Student: The target is putative thiamine-phosphate synthase 2 from Pseudomonadota: MSDNFVLATGVDTLEENENRAFDLNGVSVLICKTVEGIYAVENMCTHQLQPLEGGRIRGCFVFCPLHGQRFDLKDGSPIGALTKKPIRVFPVKIENDDIYVDMSA

The starting minibinder is: GPPFPIPKPGGTPAENELEYRMDIMLQEMQKLYAKMLEGKLSKKAFLAALKGYRKKLEAMEVPEALKEEKQFYFQFIEKFRKQALAMQ

The two are predicted to dock like this:
């Protein structure tokens, strides 16, 4: 559907390796600005329902701030021993230096 | 391909190797923590293992560029310790 993209924030509001959570259509979505691109994932570590916001970014990975469970931002895959459940990843598009997130995915 | 670690801009091969070693220690602690939660490792044994990892990390000589990274991994050791001590 043509109205699935929701505005999150402007590209320039985030620094490299910064993440910030936004409430998009009732879902907490973490926007992550990395050296490889901008990614959007559900702001919830699948290990213990912990927010991922504030977790360190390295490459295309985010660390859960509680126990360091890592997730690949490209596909949500967990890396580590605490969970085998991936996080939800949302498609992103950049238009006029604004970040839009496809909430239908 | 291995998921660890992605070299950061300006990182040398030696720095990337040290960061990889710290990531491996974290994964090992995660494995032991999971075993403790499953009842396959005692709280006392887990805490003893954490002391070992803390000593290994303390002894690891890192360049200035990795000192903040080293502290990042110390923070997880403390979080594991606090959570284990809060159990039962």

Tutor: Every structure and binding effect here is computed rather than measured.

Student: Is Q27N+F72M predicted to strengthen or weaken binding?

Tutor: To strengthen it greatly, so this becomes the template, the design that further mutations build on. On binder helix 1, Asn27 only grazes the target, as glutamine does. On helix 3, Met72 takes over phenylalanine's packing against target Arg56 and Phe63, where a flexible chain may fit better. Binder Pro9 also reaches target Gly59, and binder Glu68 pairs with Arg56. Neither mutation can be credited alone.

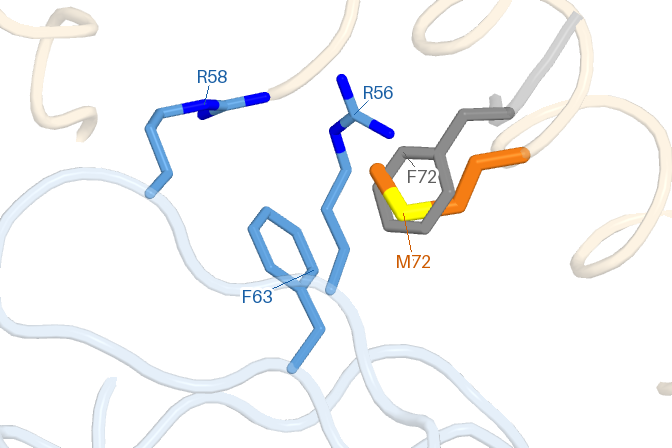
F72M beside target Arg56, Arg58 and Phe63, with the old side chain gray, the new one orange and target residues blue. These views use one predicted model apiece and draw its polar contacts as dashes; the text counts only contacts that most of the models share.

Student: Is E69Q+F80L likely to hurt the interaction?

Tutor: Yes, it likely hurts badly. In the template, binder Glu69 forms salt bridges with target Arg56 and Arg58, and binder Phe80 rests against target His67. The variant cannot be placed reliably, so blaming the lost charge or ring is an inference.

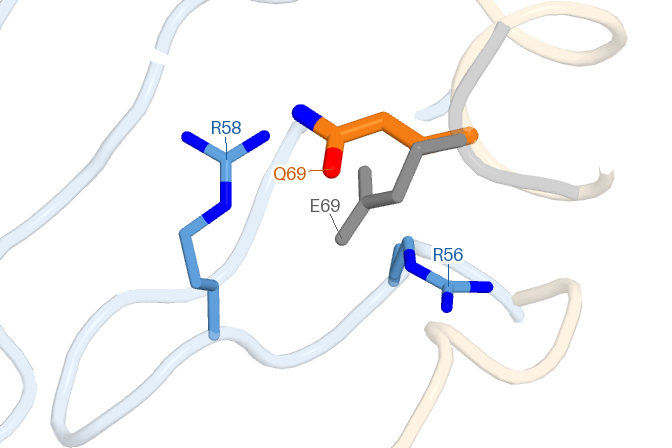
E69Q overlaid on the template's pose, near target Arg56 and Arg58.

Student: Does binding survive F76E intact?

Tutor: No, predicted binding weakens sharply. Phe76, on binder helix 3, covers target Phe63 and the stretch from Pro65 to Gly68. No dependable pose emerges with glutamate, probably because it puts a charge on a largely nonpolar patch.

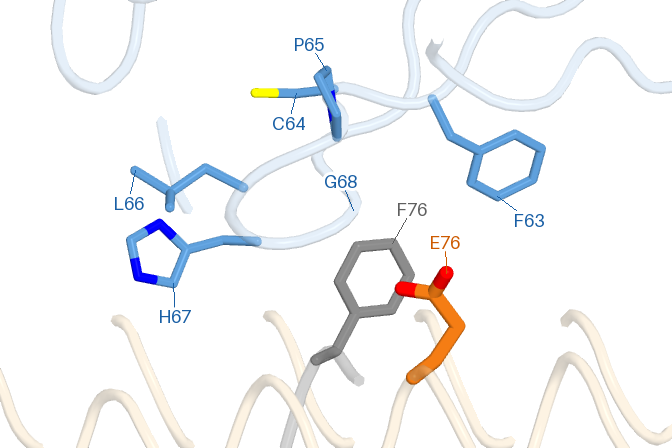
F76E against target Phe63 through Gly68.

Student: Where does P2A+F80N land relative to the template?

Tutor: Far below it, with no trustworthy predicted complex. Binder Pro2 only brushes target Ile79, so losing the Phe80 ring from target His67 seems the likelier cause, though this step doesn't separate them.

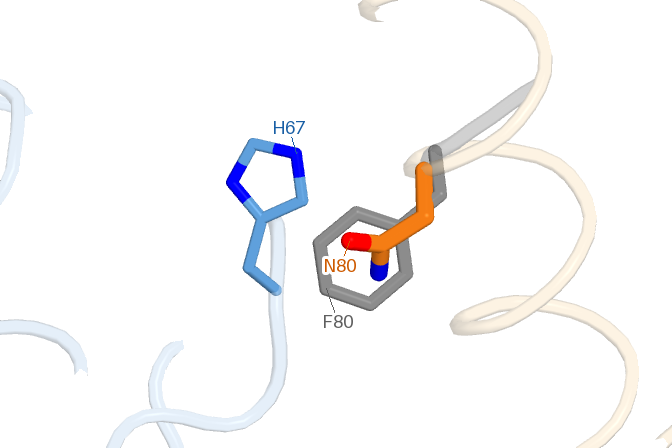
F80N beside target His67.

Student: If we make E69D+F76L, do we lose affinity?

Tutor: Yes, predicted affinity falls steeply. Binder Asp69 keeps both arginine bridges, but Leu76 holds only target His67 and Gly68, giving up Phe63, Pro65 and Leu66. Binder Glu19 also loses its bridge to target Arg58, and binder Lys8 nears the like-charged target Arg56. Leucine may be too small for this patch.

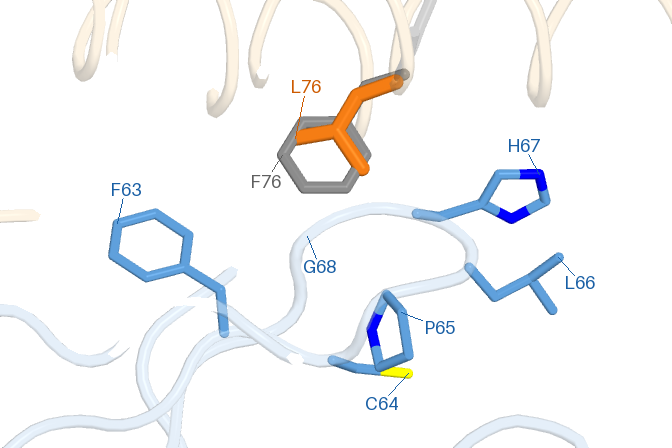
F76L against target Phe63 through Gly68.

Student: Is Q30I predicted to strengthen or weaken binding?

Tutor: To weaken it greatly. Gln30, on binder helix 1, hydrogen-bonds to the target backbone at His67, Gly68 and Ala81, and lies against Ala81 and Leu82. Isoleucine's side chain cannot form those bonds, which may be why no reliable pose appears.

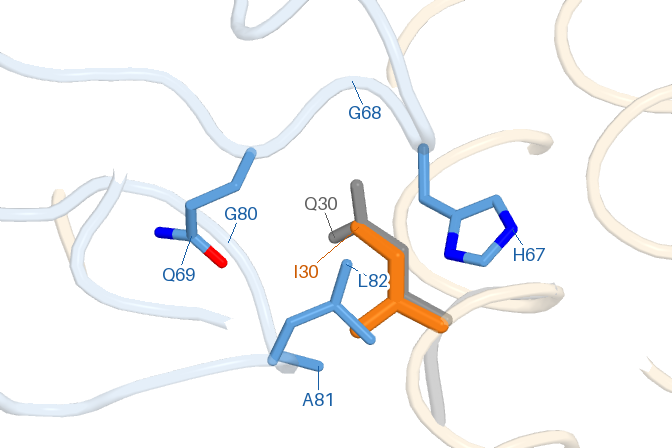
Q30I overlaid on the template's pose, near target His67, Gly68, Ala81 and Leu82.

Student: Is D23P+F76R likely to hurt the interaction?

Tutor: Yes, probably severely, and the binder's placement becomes uncertain. Binder Asp23 bridges target Arg58 and Arg70; proline removes that charge and may distort helix 1. Arg76 swaps the binder's broadly packed ring for a positive charge near an arginine-rich surface. Either could be enough.

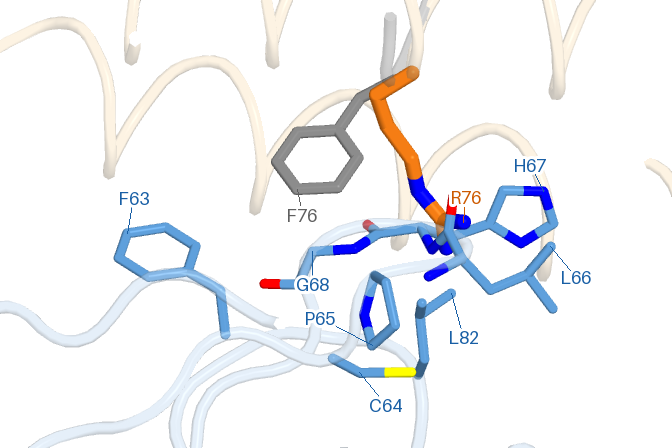
F76R overlaid on the template's pose, near target Phe63 through Gly68 and Leu82.

Student: Does binding survive P7D+F80N intact?

Tutor: No, it is predicted to weaken greatly. Where proline skims target Arg58, Asp7 in the binder's loop pairs with Arg58 and Arg70 and touches Phe61. But binder Asn80 scarcely reaches target His67, and binder Ile6, Pro9 and Glu19 lose contacts. The new salt bridges apparently cannot make up for those losses.

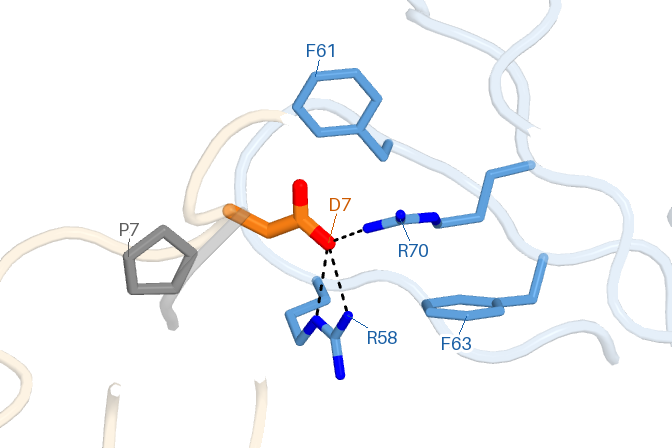
P7D among target Arg58, Phe61, Phe63 and Arg70.

Student: Where does A86Q land relative to the template?

Tutor: On par in the predictions, so the template stays. Neither alanine nor glutamine keeps a steady hold on the target from this end of helix 3.

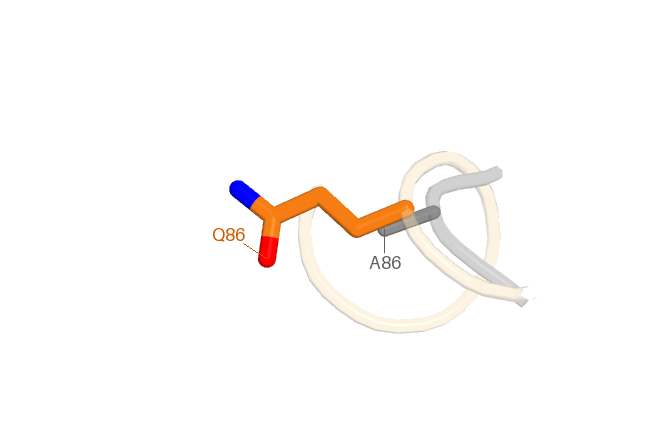
A86Q, with no target residue close enough to draw.

Student: If we make Q83S, do we lose affinity?

Tutor: No, we gain predicted affinity, and Ser83 joins the template. On binder helix 3, Gln83 leans on target His67, whereas serine hydrogen-bonds to it. The short hydroxyl side chain seems to suit that histidine, even though binder Glu68 loses its bridge to target Arg56.

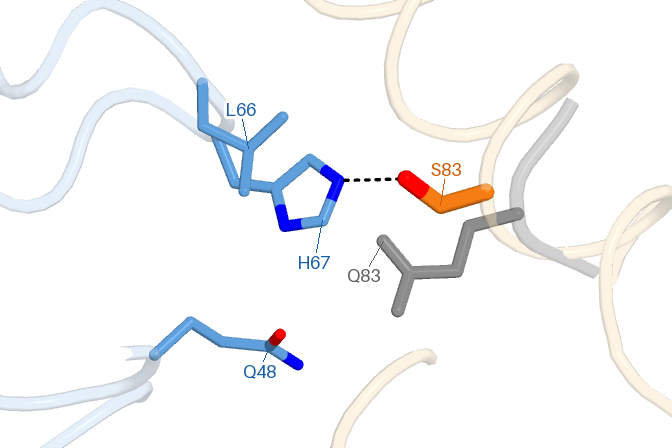
Q83S near target Gln48, Leu66 and His67.

Student: Is L37Q+F76E predicted to strengthen or weaken binding?

Tutor: To weaken it drastically, leaving no credible pose. Binder Leu37 has no lasting target contact, and F76E alone is already very damaging, so losing the ring over target Phe63 and its neighbors is probably sufficient.

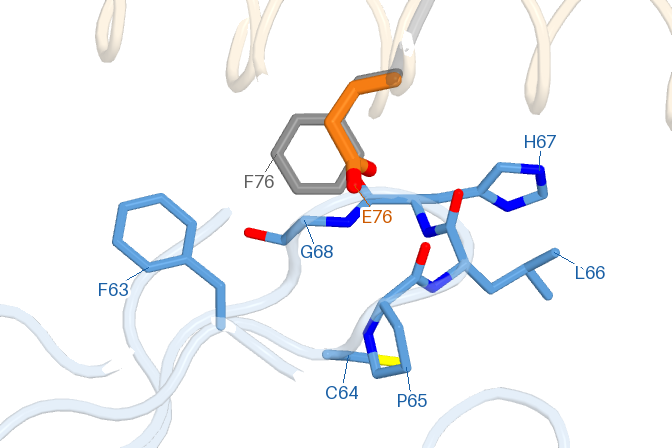
F76E overlaid on the template's pose, against target Phe63 through Gly68.

Student: Is I6L+E69D likely to hurt the interaction?

Tutor: No, it probably stays about the same, and the template is unchanged. Binder Leu6 gives up isoleucine's contacts with target Phe61, Arg70 and Ile79, while binder Asp69 still bridges target Arg56 and Arg58. The shorter acid seems tolerable, which points toward F76L as the trouble in E69D+F76L.

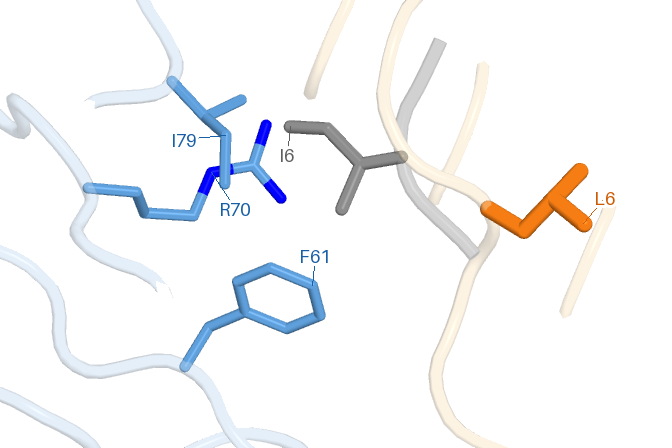
I6L near target Phe61, Arg70 and Ile79.

Student: Does binding survive P7V+M72I intact?

Tutor: No, modelled binding weakens. Binder position 7 has no steady contact either way. Ile72 keeps target Arg56 but loses methionine's contact with Phe63, perhaps because the branched chain has less reach. Binder Ile6 also slips off target Phe61 and Arg70, although binder Phe4 picks up the latter.

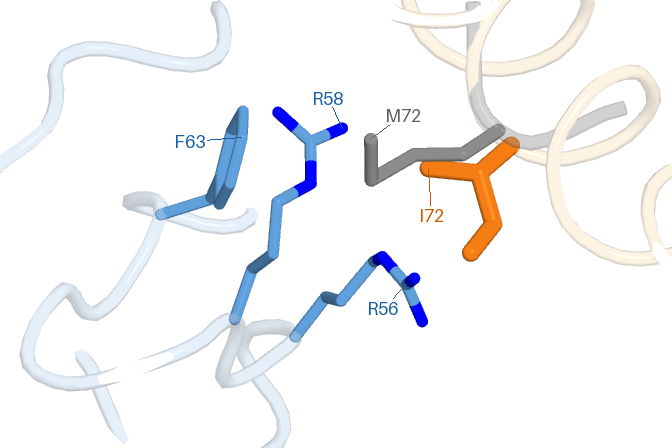
M72I beside target Arg56, Arg58 and Phe63.

Student: Where does E68D+F80Y land relative to the template?

Tutor: Below it in the predictions. Binder Asp68 turns a glancing contact with target Arg56 into a backbone hydrogen bond, and binder Tyr80 stays against target His67 while bonding to its backbone. However, binder Gln30 and Lys31 lose their packing with target Ala81. The extra hydroxyl may nudge helix 1, but neither mutation is isolated.

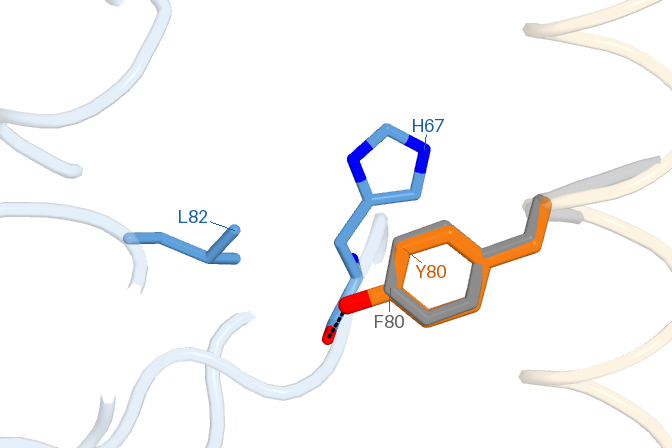
F80Y beside target His67 and Leu82.

Student: If we make L37E, do we lose affinity?

Tutor: No, predicted affinity is kept, though the mutation isn't carried forward. Unlike leucine, Glu37 on binder helix 1 hydrogen-bonds to target His47, and binder Tyr33 now meets target Leu82. The contacts don't explain why no gain follows.

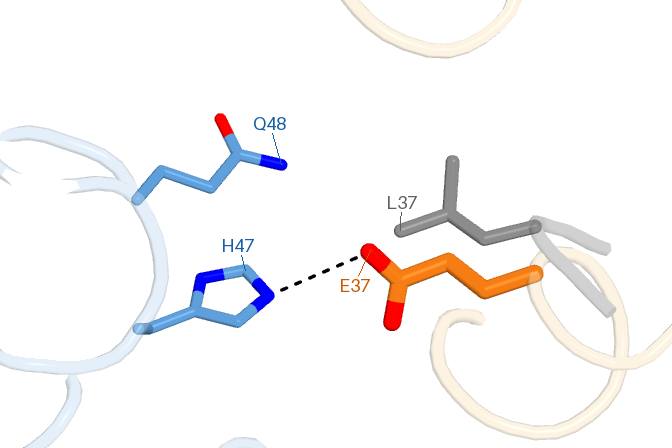
L37E near target His47 and Gln48.

Student: Is E19L+K79N predicted to strengthen or weaken binding?

Tutor: To strengthen it greatly, and both mutations enter the template. On binder helix 1, Leu19 gives up a salt bridge to target Arg58 but still lies against it. On helix 3, Asn79 hydrogen-bonds to the backbone of target Pro65 and Leu66, where lysine bonds only to Pro65. Binder Phe4, Asn27 and Glu68 gain contacts with target Phe61, Arg70 and Arg56, respectively. The amide may fit that loop better, but the gain belongs to the pair.

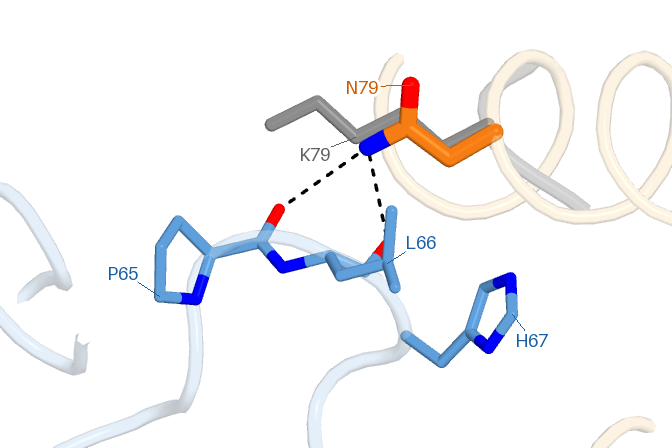
K79N beside target Pro65, Leu66 and His67.

Student: Is Q30K+S83Y likely to hurt the interaction?

Tutor: Yes, it likely hurts a great deal. Of glutamine's backbone bonds, binder Lys30 keeps only that to target Gly68, and it brings positive charge near target Arg70. Binder Tyr83 lies against target Gln48, Leu66 and His67 but forfeits serine's hydrogen bond. Both changes may contribute.

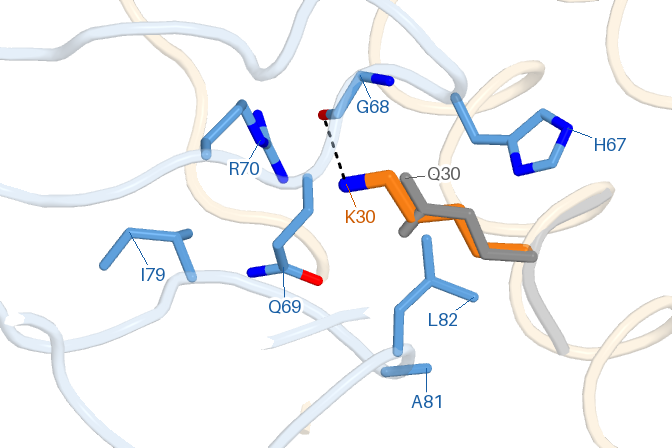
Q30K near target His67, Gly68, Arg70 and Ala81.

Student: Does binding survive I6F+S83D intact?

Tutor: No, it is expected to weaken. Binder Phe6 retains most of isoleucine's contacts but stops packing against target Arg58, while binder Asp83 still hydrogen-bonds to target His67. Such similar contacts leave the decline largely unexplained.

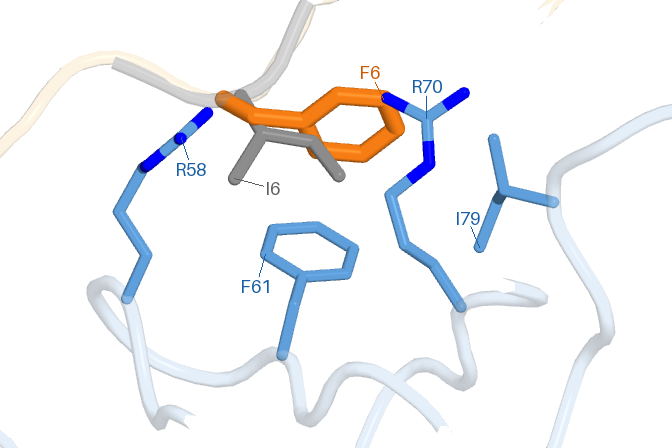
I6F among target Arg58, Phe61, Arg70 and Ile79.

Student: Which design ranks highest overall?

Tutor: The one carrying E19L+Q27N+F72M+K79N+Q83S, predicted to bind far better than the start, with a confidently modelled interface: GPPFPIPKPGGTPAENELLYRMDIMLNEMQKLYAKMLEGKLSKKAFLAALKGYRKKLEAMEVPEALKEEKQMYFQFIENFRKSALAMQ

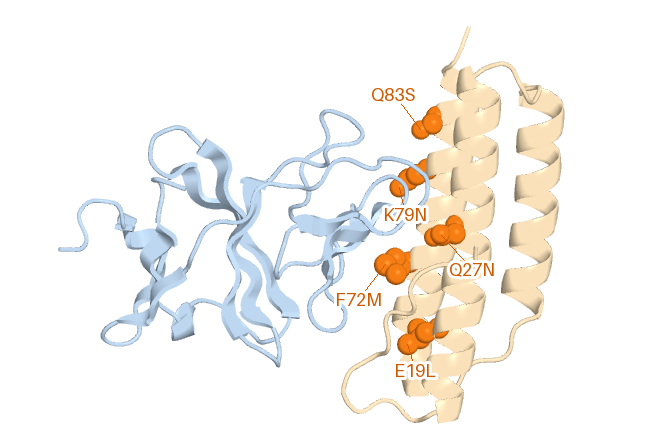
The final complex, with the target pale blue, the binder pale orange and side chains that differ from the start as orange spheres.

Student: What does this target want from a binder?

Tutor: The predictions favor a close fit around the target's Pro65 to Gly68 stretch. The binder supplies a broad aromatic ring at Phe76, a backbone-bonding amide at Gln30 and a small hydroxyl at Ser83, each supported by a single mutation. Paired mutations also favor binder Phe80 against target His67, Asn79 along that loop's backbone and a flexible Met72 reaching target Phe63.

Target Arg56, Arg58 and Arg70 appear to suit acids at binder positions 23 and 69, though leucine serves at 19. The predictions disfavor shrinking the rings at binder positions 76 and 80, putting charge at 76, replacing Gln30 with isoleucine or lysine, and placing proline at 23. Extra contacts elsewhere seem unlikely to repay damage to this core.